Scientist: The target is a DUF2283 domain-containing protein from Gammaproteobacteria: MKKHAVERQFRVFYRDYANNVAISSAQPEALAAGRLAPLAERLLTERDNFLGIVDTEDTILQCYLDDDGNSVALELVFPEAHGCLRQRVPRSQALALLDDLPDTFDANLLHGAQYID

The starting nanobody, numbered sequentially along its chain, is: QVQLQESGGGLVQAGGSLRLSCAASGTILSDNTTGWYRQAPGKEREFVATIWNDGSTKYADSVKGRFTISRDNAKNTVYLQMNSLKPEDTAVYYCAVLVYEDRARFYWGQGTQVTVSS

Colleague: Every structure and effect on binding here comes from computation, not experiment.

Scientist: If the binder takes phenylalanine in place of Asn53 and methionine in place of Phe106, does its hold change?

Colleague: Yes, it is predicted to lose much of its hold. Asn53 in CDR2 only grazes the target's Ala26, while Phe106 in CDR3 rests on the target's Val77 and Gly83. The mutant has no reliable pose, so losing that ring is only a possible cause. The starting sequence remains the working design.

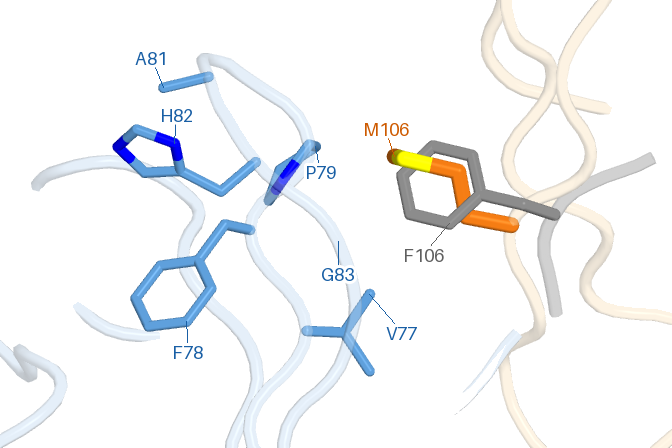
Methionine in place of Phe106 near the target's Val77, His82 and Gly83, with the old side chain gray, the new one orange and target residues blue. Each close-up shows one of several predicted models, with close polar atoms joined by dashes; a bond that most other predictions lack is treated as absent in the text.

Scientist: Would proline in place of Asp102 and glutamate in place of Arg103 be worth keeping?

Colleague: No, predicted binding declines sharply. Both original CDR3 residues lie against the target's Phe50, and Arg103 also meets its Tyr64. The mutant cannot be placed with confidence. Proline may constrain the loop, or glutamate may suit those aromatic rings poorly.

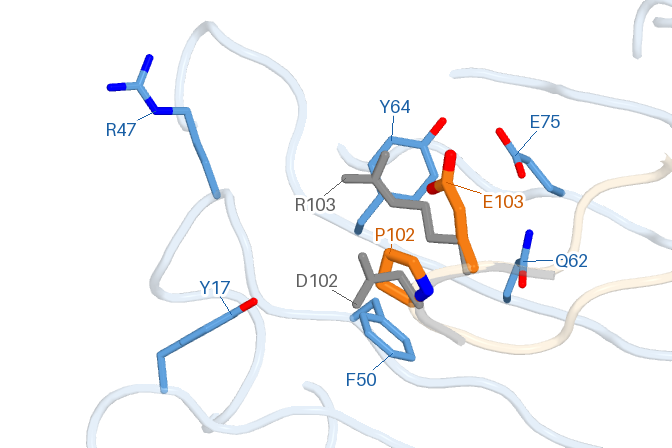
Proline in place of Asp102 and glutamate in place of Arg103, overlaid on the earlier pose near the target's Phe50 and Tyr64.

Scientist: Does it bind better with glycine in place of Asp102, again with glutamate in place of Arg103?

Colleague: No, it is predicted to be far worse, again without a dependable pose. Rigid and flexible residues at 102 fare alike, which casts suspicion on the shared glutamate beside the target's Phe50, without isolating it.

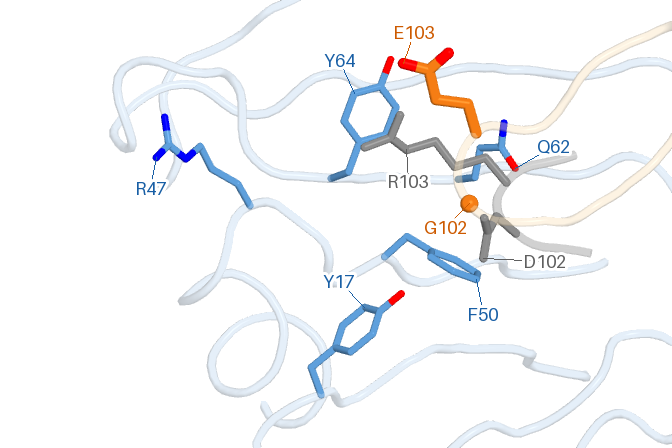
Glycine in place of Asp102 and glutamate in place of Arg103, overlaid on the earlier pose near the target's Phe50 and Tyr64.

Scientist: Is the interaction likely to be reinforced by asparagine in place of Asp102 and leucine in place of Arg103?

Colleague: Yes, the prediction has it reinforced, and this becomes the working design. Leu103 keeps the target's Phe50 and Tyr64 and adds Gln62. Asn102 stays against Phe50, and both it and the binder's Glu101 gain backbone hydrogen bonds to the target's Ser25. Uncharged residues plausibly suit this aromatic patch, enough to offset hydrogen bonds lost from the binder's Tyr37 and Trp52.

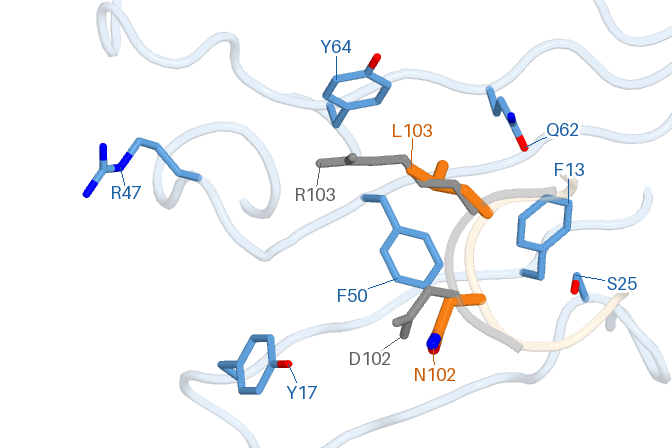
Asparagine in place of Asp102 and leucine in place of Arg103 near the target's Ser25, Phe50, Gln62 and Tyr64.

Scientist: What happens to affinity with tryptophan in place of Tyr100 and proline in place of Arg105?

Colleague: Predicted affinity falls steeply. In CDR3, Tyr100 sits against the target's Ser25, Ala26 and Ile60, and Arg105 forms a salt bridge with its Glu75, though near its like-charged Arg86. No trustworthy pose emerges. Tryptophan may be too large, and proline cannot supply that bridge.

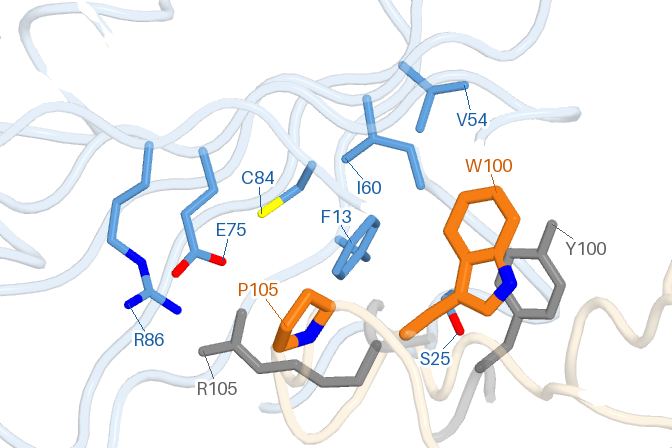
Tryptophan in place of Tyr100 and proline in place of Arg105 near the target's Ser25, Ile60, Glu75 and Arg86.

Scientist: Judge alanine in place of Leu98 with isoleucine in place of Ala104: does binding drop?

Colleague: No, predicted binding climbs greatly, and both CDR3 changes join the working design. Ile104 keeps alanine's backbone hydrogen bond to the target's Gln62 and adds packing against Phe13, Ile60, Gln62 and Val77, a largely hydrophobic surface. Ala98 gives up leucine's contacts with the target's Val77 and Pro79, while the binder's Thr33 and Gly35 gain backbone hydrogen bonds to the target's His82. Shrinking one residue may let the other settle in.

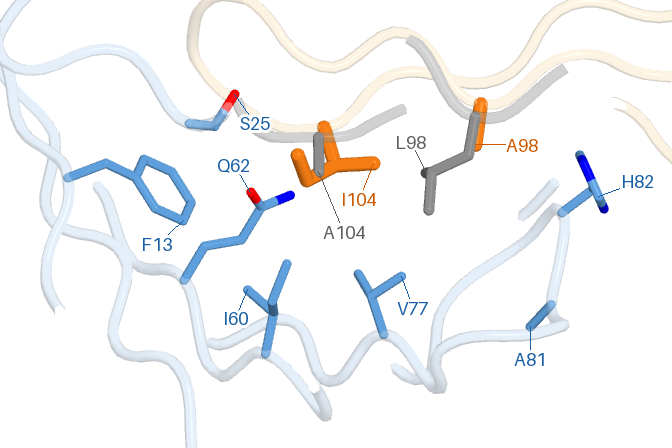
Alanine in place of Leu98 and isoleucine in place of Ala104 near the target's Phe13, Ile60, Val77 and His82.

Scientist: With valine in place of Thr33 and phenylalanine in place of Trp52, does it hold on any differently?

Colleague: Yes, it is predicted to hold better, so the working design takes both. Val33 in CDR1 keeps the backbone bond to the target's His82. Phe52 in CDR2 still lies on the target's Pro79 and Glu80, but lacks tryptophan's hydrogen bond to the Pro79 backbone. These contacts don't explain the gain.

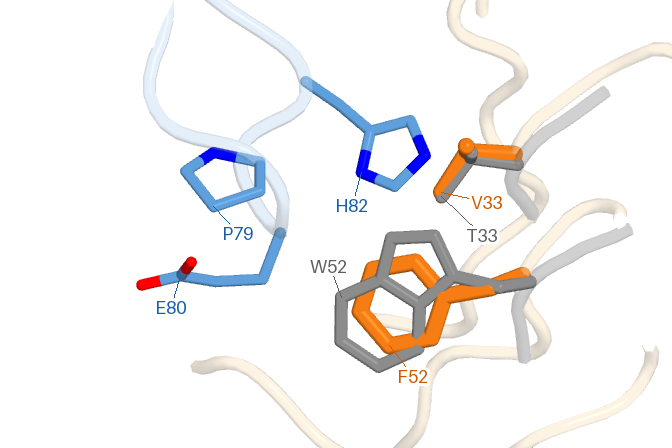
Valine in place of Thr33 and phenylalanine in place of Trp52 near the target's Pro79, Glu80 and His82.

Scientist: Are tyrosine in place of Lys58 and glutamine in place of Tyr100 worth adopting?

Colleague: No, computed binding declines heavily, and the pose is uncertain. Tyrosine cannot reproduce the salt bridge from Lys58 in CDR2 to the target's Glu80, and glutamine offers no ring to lay against the target's Ile60. Either could matter.

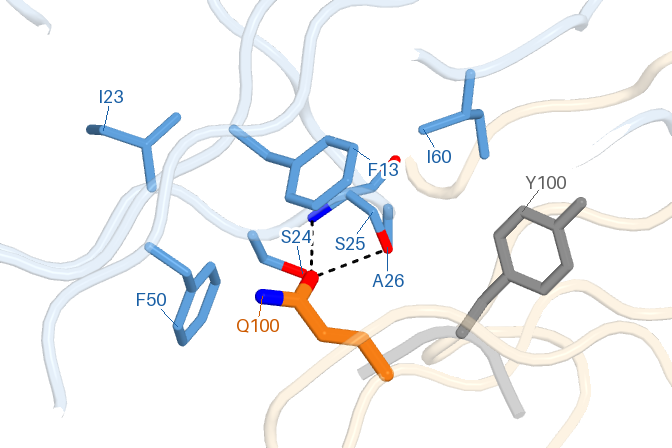
Glutamine in place of Tyr100 near the target's Ser25, Ala26 and Ile60.

Scientist: Is binding better with valine in place of Glu101 and phenylalanine in place of Leu103?

Colleague: No, it is expected to be much worse, with no convincing pose. Glu101 makes backbone hydrogen bonds with the target's Ser24 and Ser25. Branched valine might distort that stretch, or phenylalanine might crowd leucine's space between the target's Phe50 and Tyr64.

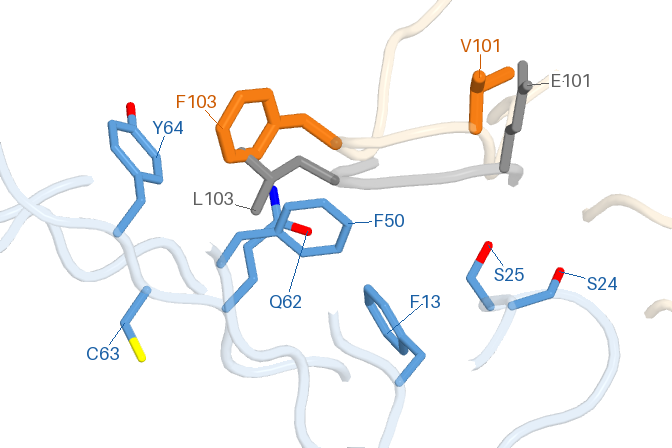
Valine in place of Glu101 and phenylalanine in place of Leu103 near the target's Ser24, Ser25, Phe50 and Tyr64.

Scientist: Would histidine in place of Ala96 and tyrosine in place of Phe106 reinforce the interaction?

Colleague: No, they are predicted to undermine it severely. His96, at the base of CDR3, still bonds to the target's His82. Tyr106 gains a hydrogen bond to the target's Gly83 backbone but leaves Val77 and Cys84. The binder's Val33, Gly35 and Tyr37 all lose their bonds to His82, suggesting that the added bulk unseats it.

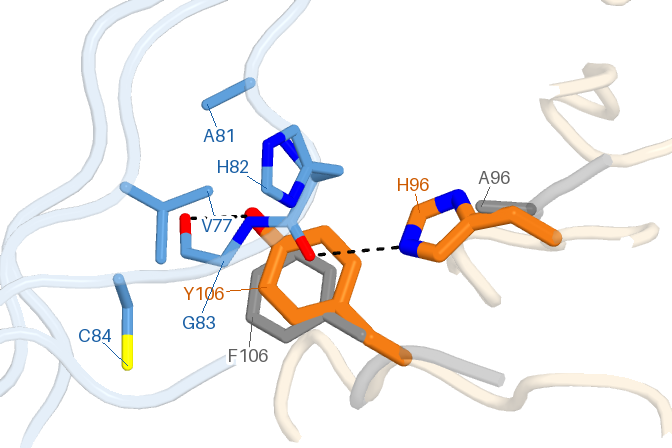
Histidine in place of Ala96 and tyrosine in place of Phe106 near the target's Val77, His82 and Gly83.

Scientist: Describe the effect of tyrosine in place of Thr50 and isoleucine in place of Asn102.

Colleague: Predicted affinity plunges, and the mutant has no settled pose. Thr50 in CDR2 just brushes the target's Glu80 and His82, perhaps leaving too little room for a ring. Isoleucine may also disfavor the loop shape that lets Asn102 bond to the target's Ser25.

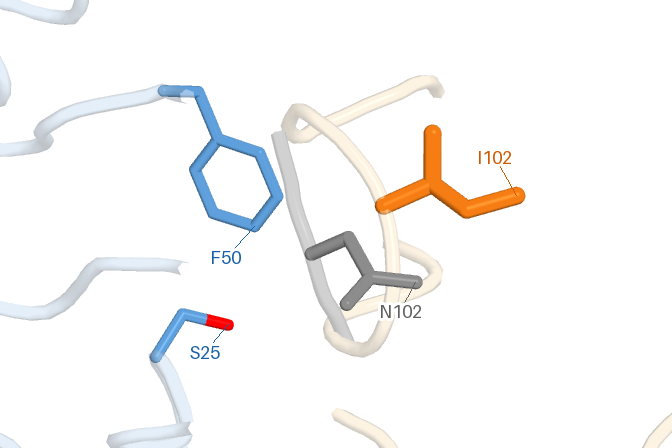
Isoleucine in place of Asn102 near the target's Ser25 and Phe50.

Scientist: Does binding drop with asparagine in place of Ala96 and tyrosine in place of Leu103?

Colleague: Yes, predicted binding drops a long way. Ala96 nestles against the target's His82, and Leu103 against its Phe50, Gln62 and Tyr64. Both replacements are larger and more polar, so crowding is plausible, but there is no reliable pose to show it.

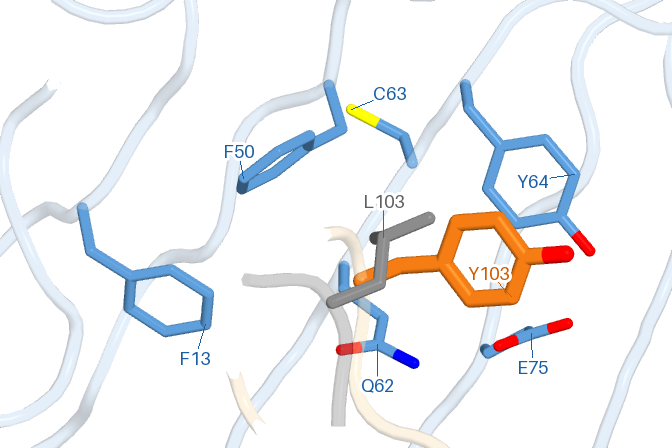
Tyrosine in place of Leu103 near the target's Phe50, Gln62 and Tyr64.

Scientist: If we swap in tyrosine in place of Ala98 and methionine in place of Phe106, does the hold change?

Colleague: Yes, the modelled hold is far weaker. Tyr98 reaches much further than alanine, touching the target's Val77 and Ala81 and bonding to its Gly83 backbone. But Met106 loses all of phenylalanine's packing, and the binder's Val33, Gly35 and Tyr37 release the target's His82. The new contacts apparently cannot compensate.

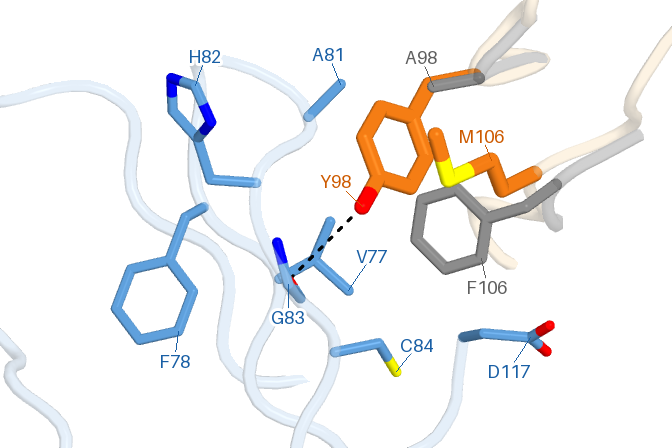
Tyrosine in place of Ala98 and methionine in place of Phe106 near the target's Val77, Ala81, His82 and Gly83.

Scientist: Would leucine in place of Gly35 and asparagine in place of Ala96 be worth keeping?

Colleague: No, predicted binding declines, though less steeply. Leu35 in CDR1 only skims the target's Glu80 and Ala81. Asn96 still touches the target's His82, but the backbone bonds to it from binder positions 33, 35 and 96 disappear. Small residues probably let that histidine approach the binder's main chain.

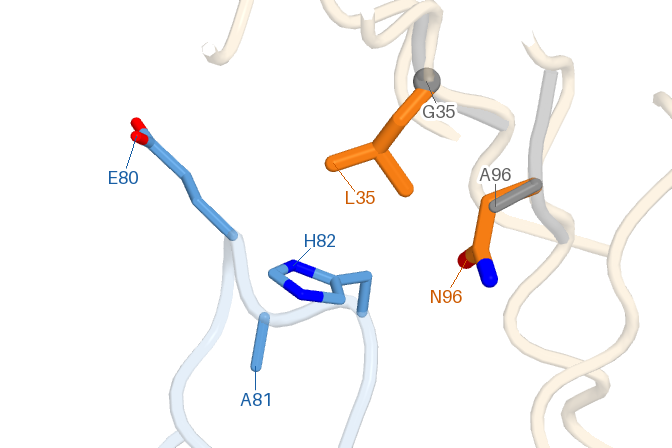
Leucine in place of Gly35 and asparagine in place of Ala96 near the target's Glu80, Ala81 and His82.

Scientist: Does it bind better with tyrosine in place of Phe52 and histidine in place of Phe106?

Colleague: No, far worse in the prediction. Tyr52 trades packing on the target's Pro79 and Glu80 for a hydrogen bond to Glu80. His106 bonds to the target's Ala81 backbone but leaves Val77 and Cys84, and the binder's Val33, Gly35 and Ala96 lose their bonds to His82. The new polar contacts seem a poor exchange.

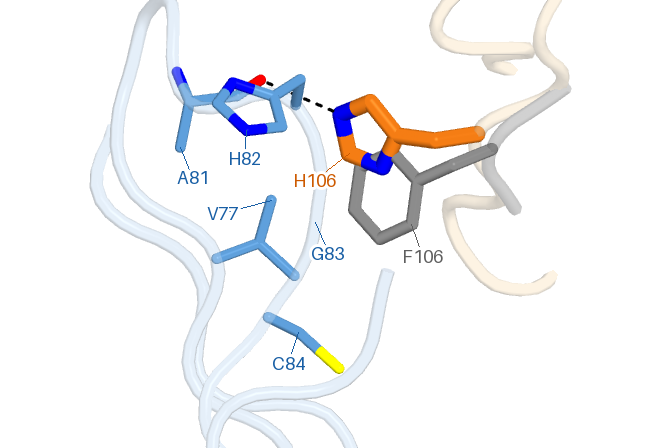
Histidine in place of Phe106 near the target's Val77, Ala81, His82 and Cys84.

Scientist: Is the interaction reinforced by tryptophan in place of Phe52 and alanine in place of Leu103?

Colleague: No, it is predicted to be greatly undermined. Trp52 now hardly meets the target's Pro79. Ala103 keeps only the target's Phe50, and the binder's Ile104 slips off Val77. Tryptophan served in earlier working designs, so I suspect alanine is too short, though the two changes aren't separated.

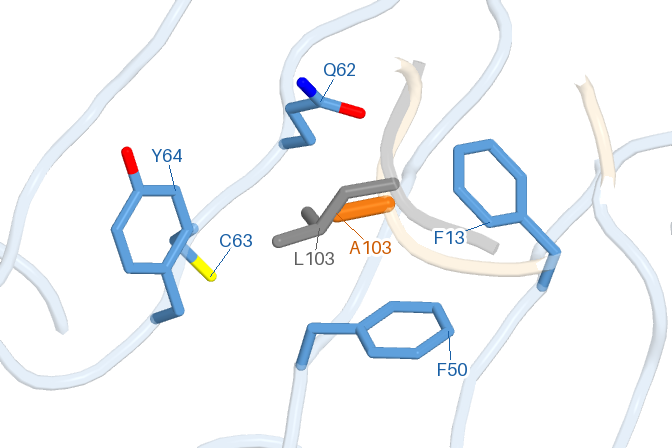
Alanine in place of Leu103 near the target's Phe50, Gln62 and Tyr64.

Scientist: How does affinity respond to isoleucine in place of Leu103 and methionine in place of Ile104?

Colleague: Predicted affinity falls drastically, leaving no credible pose. The original pair covers the target's Phe13, Phe50, Ile60, Gln62, Tyr64 and Val77. Both replacements are hydrophobic too, so shape may matter as much as greasiness.

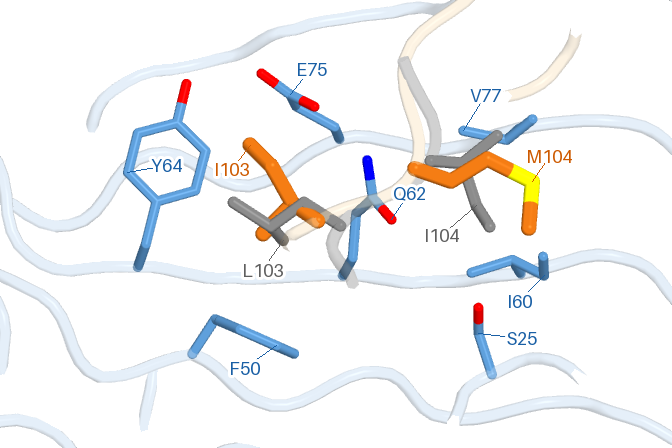
Isoleucine in place of Leu103 and methionine in place of Ile104 near the target's Phe50, Ile60, Tyr64 and Val77.

Scientist: Judge valine in place of Leu103 with tyrosine in place of Phe106: does binding drop?

Colleague: Yes, computed binding drops sharply. The shorter Val103 misses the target's Tyr64. Tyr106 keeps Val77 this time and bonds to the target's Gly83 backbone, yet the binder's Val33, Gly35 and Tyr37 again lose His82. That loss in both Tyr106 mutants suggests the hydroxyl shifts the fit.

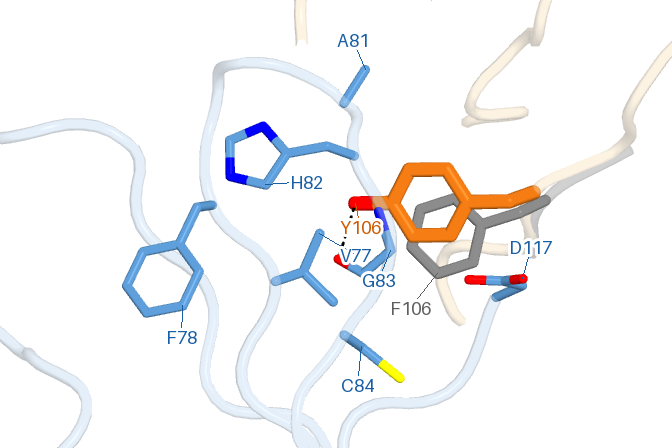
Tyrosine in place of Phe106 near the target's Val77, Ala81, His82 and Gly83.

Scientist: Which design is best overall?

Colleague: The working design with Val33, Phe52, Ala98, Asn102, Leu103 and Ile104, which has a confidently modelled interface and is predicted to bind far better than the start: QVQLQESGGGLVQAGGSLRLSCAASGTILSDNVTGWYRQAPGKEREFVATIFNDGSTKYADSVKGRFTISRDNAKNTVYLQMNSLKPEDTAVYYCAVAVYENLIRFYWGQGTQVTVSS

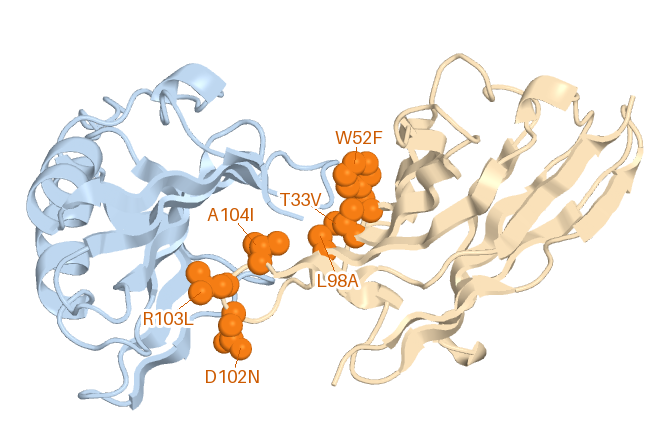
The whole final complex, with the target pale blue, the binder pale orange and side chains that differ from the start as orange spheres.

Scientist: What does this target want from a binder?

Colleague: The changes come in pairs, so single preferences are inferred. The predictions favor a closely fitted CDR3: Leu103 against the target's Phe50 and Tyr64, Ile104 against its Phe13, Ile60 and Val77, and Phe106 across its Val77, His82, Gly83 and Cys84. Binder Tyr100, Glu101 and neutral Asn102 hold the target's loop around Ser25.

They also favor enclosing the target's His82, with hydrogen bonds from binder Val33, Gly35, Tyr37 and Ala96, and small side chains at 35, 96 and 98. Binder Phe52 covers the target's Pro79, while Lys58 and Arg105 pair with its Glu80 and Glu75.

They disfavor bulk around His82, replacing Tyr100 or Phe106, putting acidic, aromatic, shorter or differently branched residues at 103, and gaining a new hydrogen bond at the expense of those holding His82.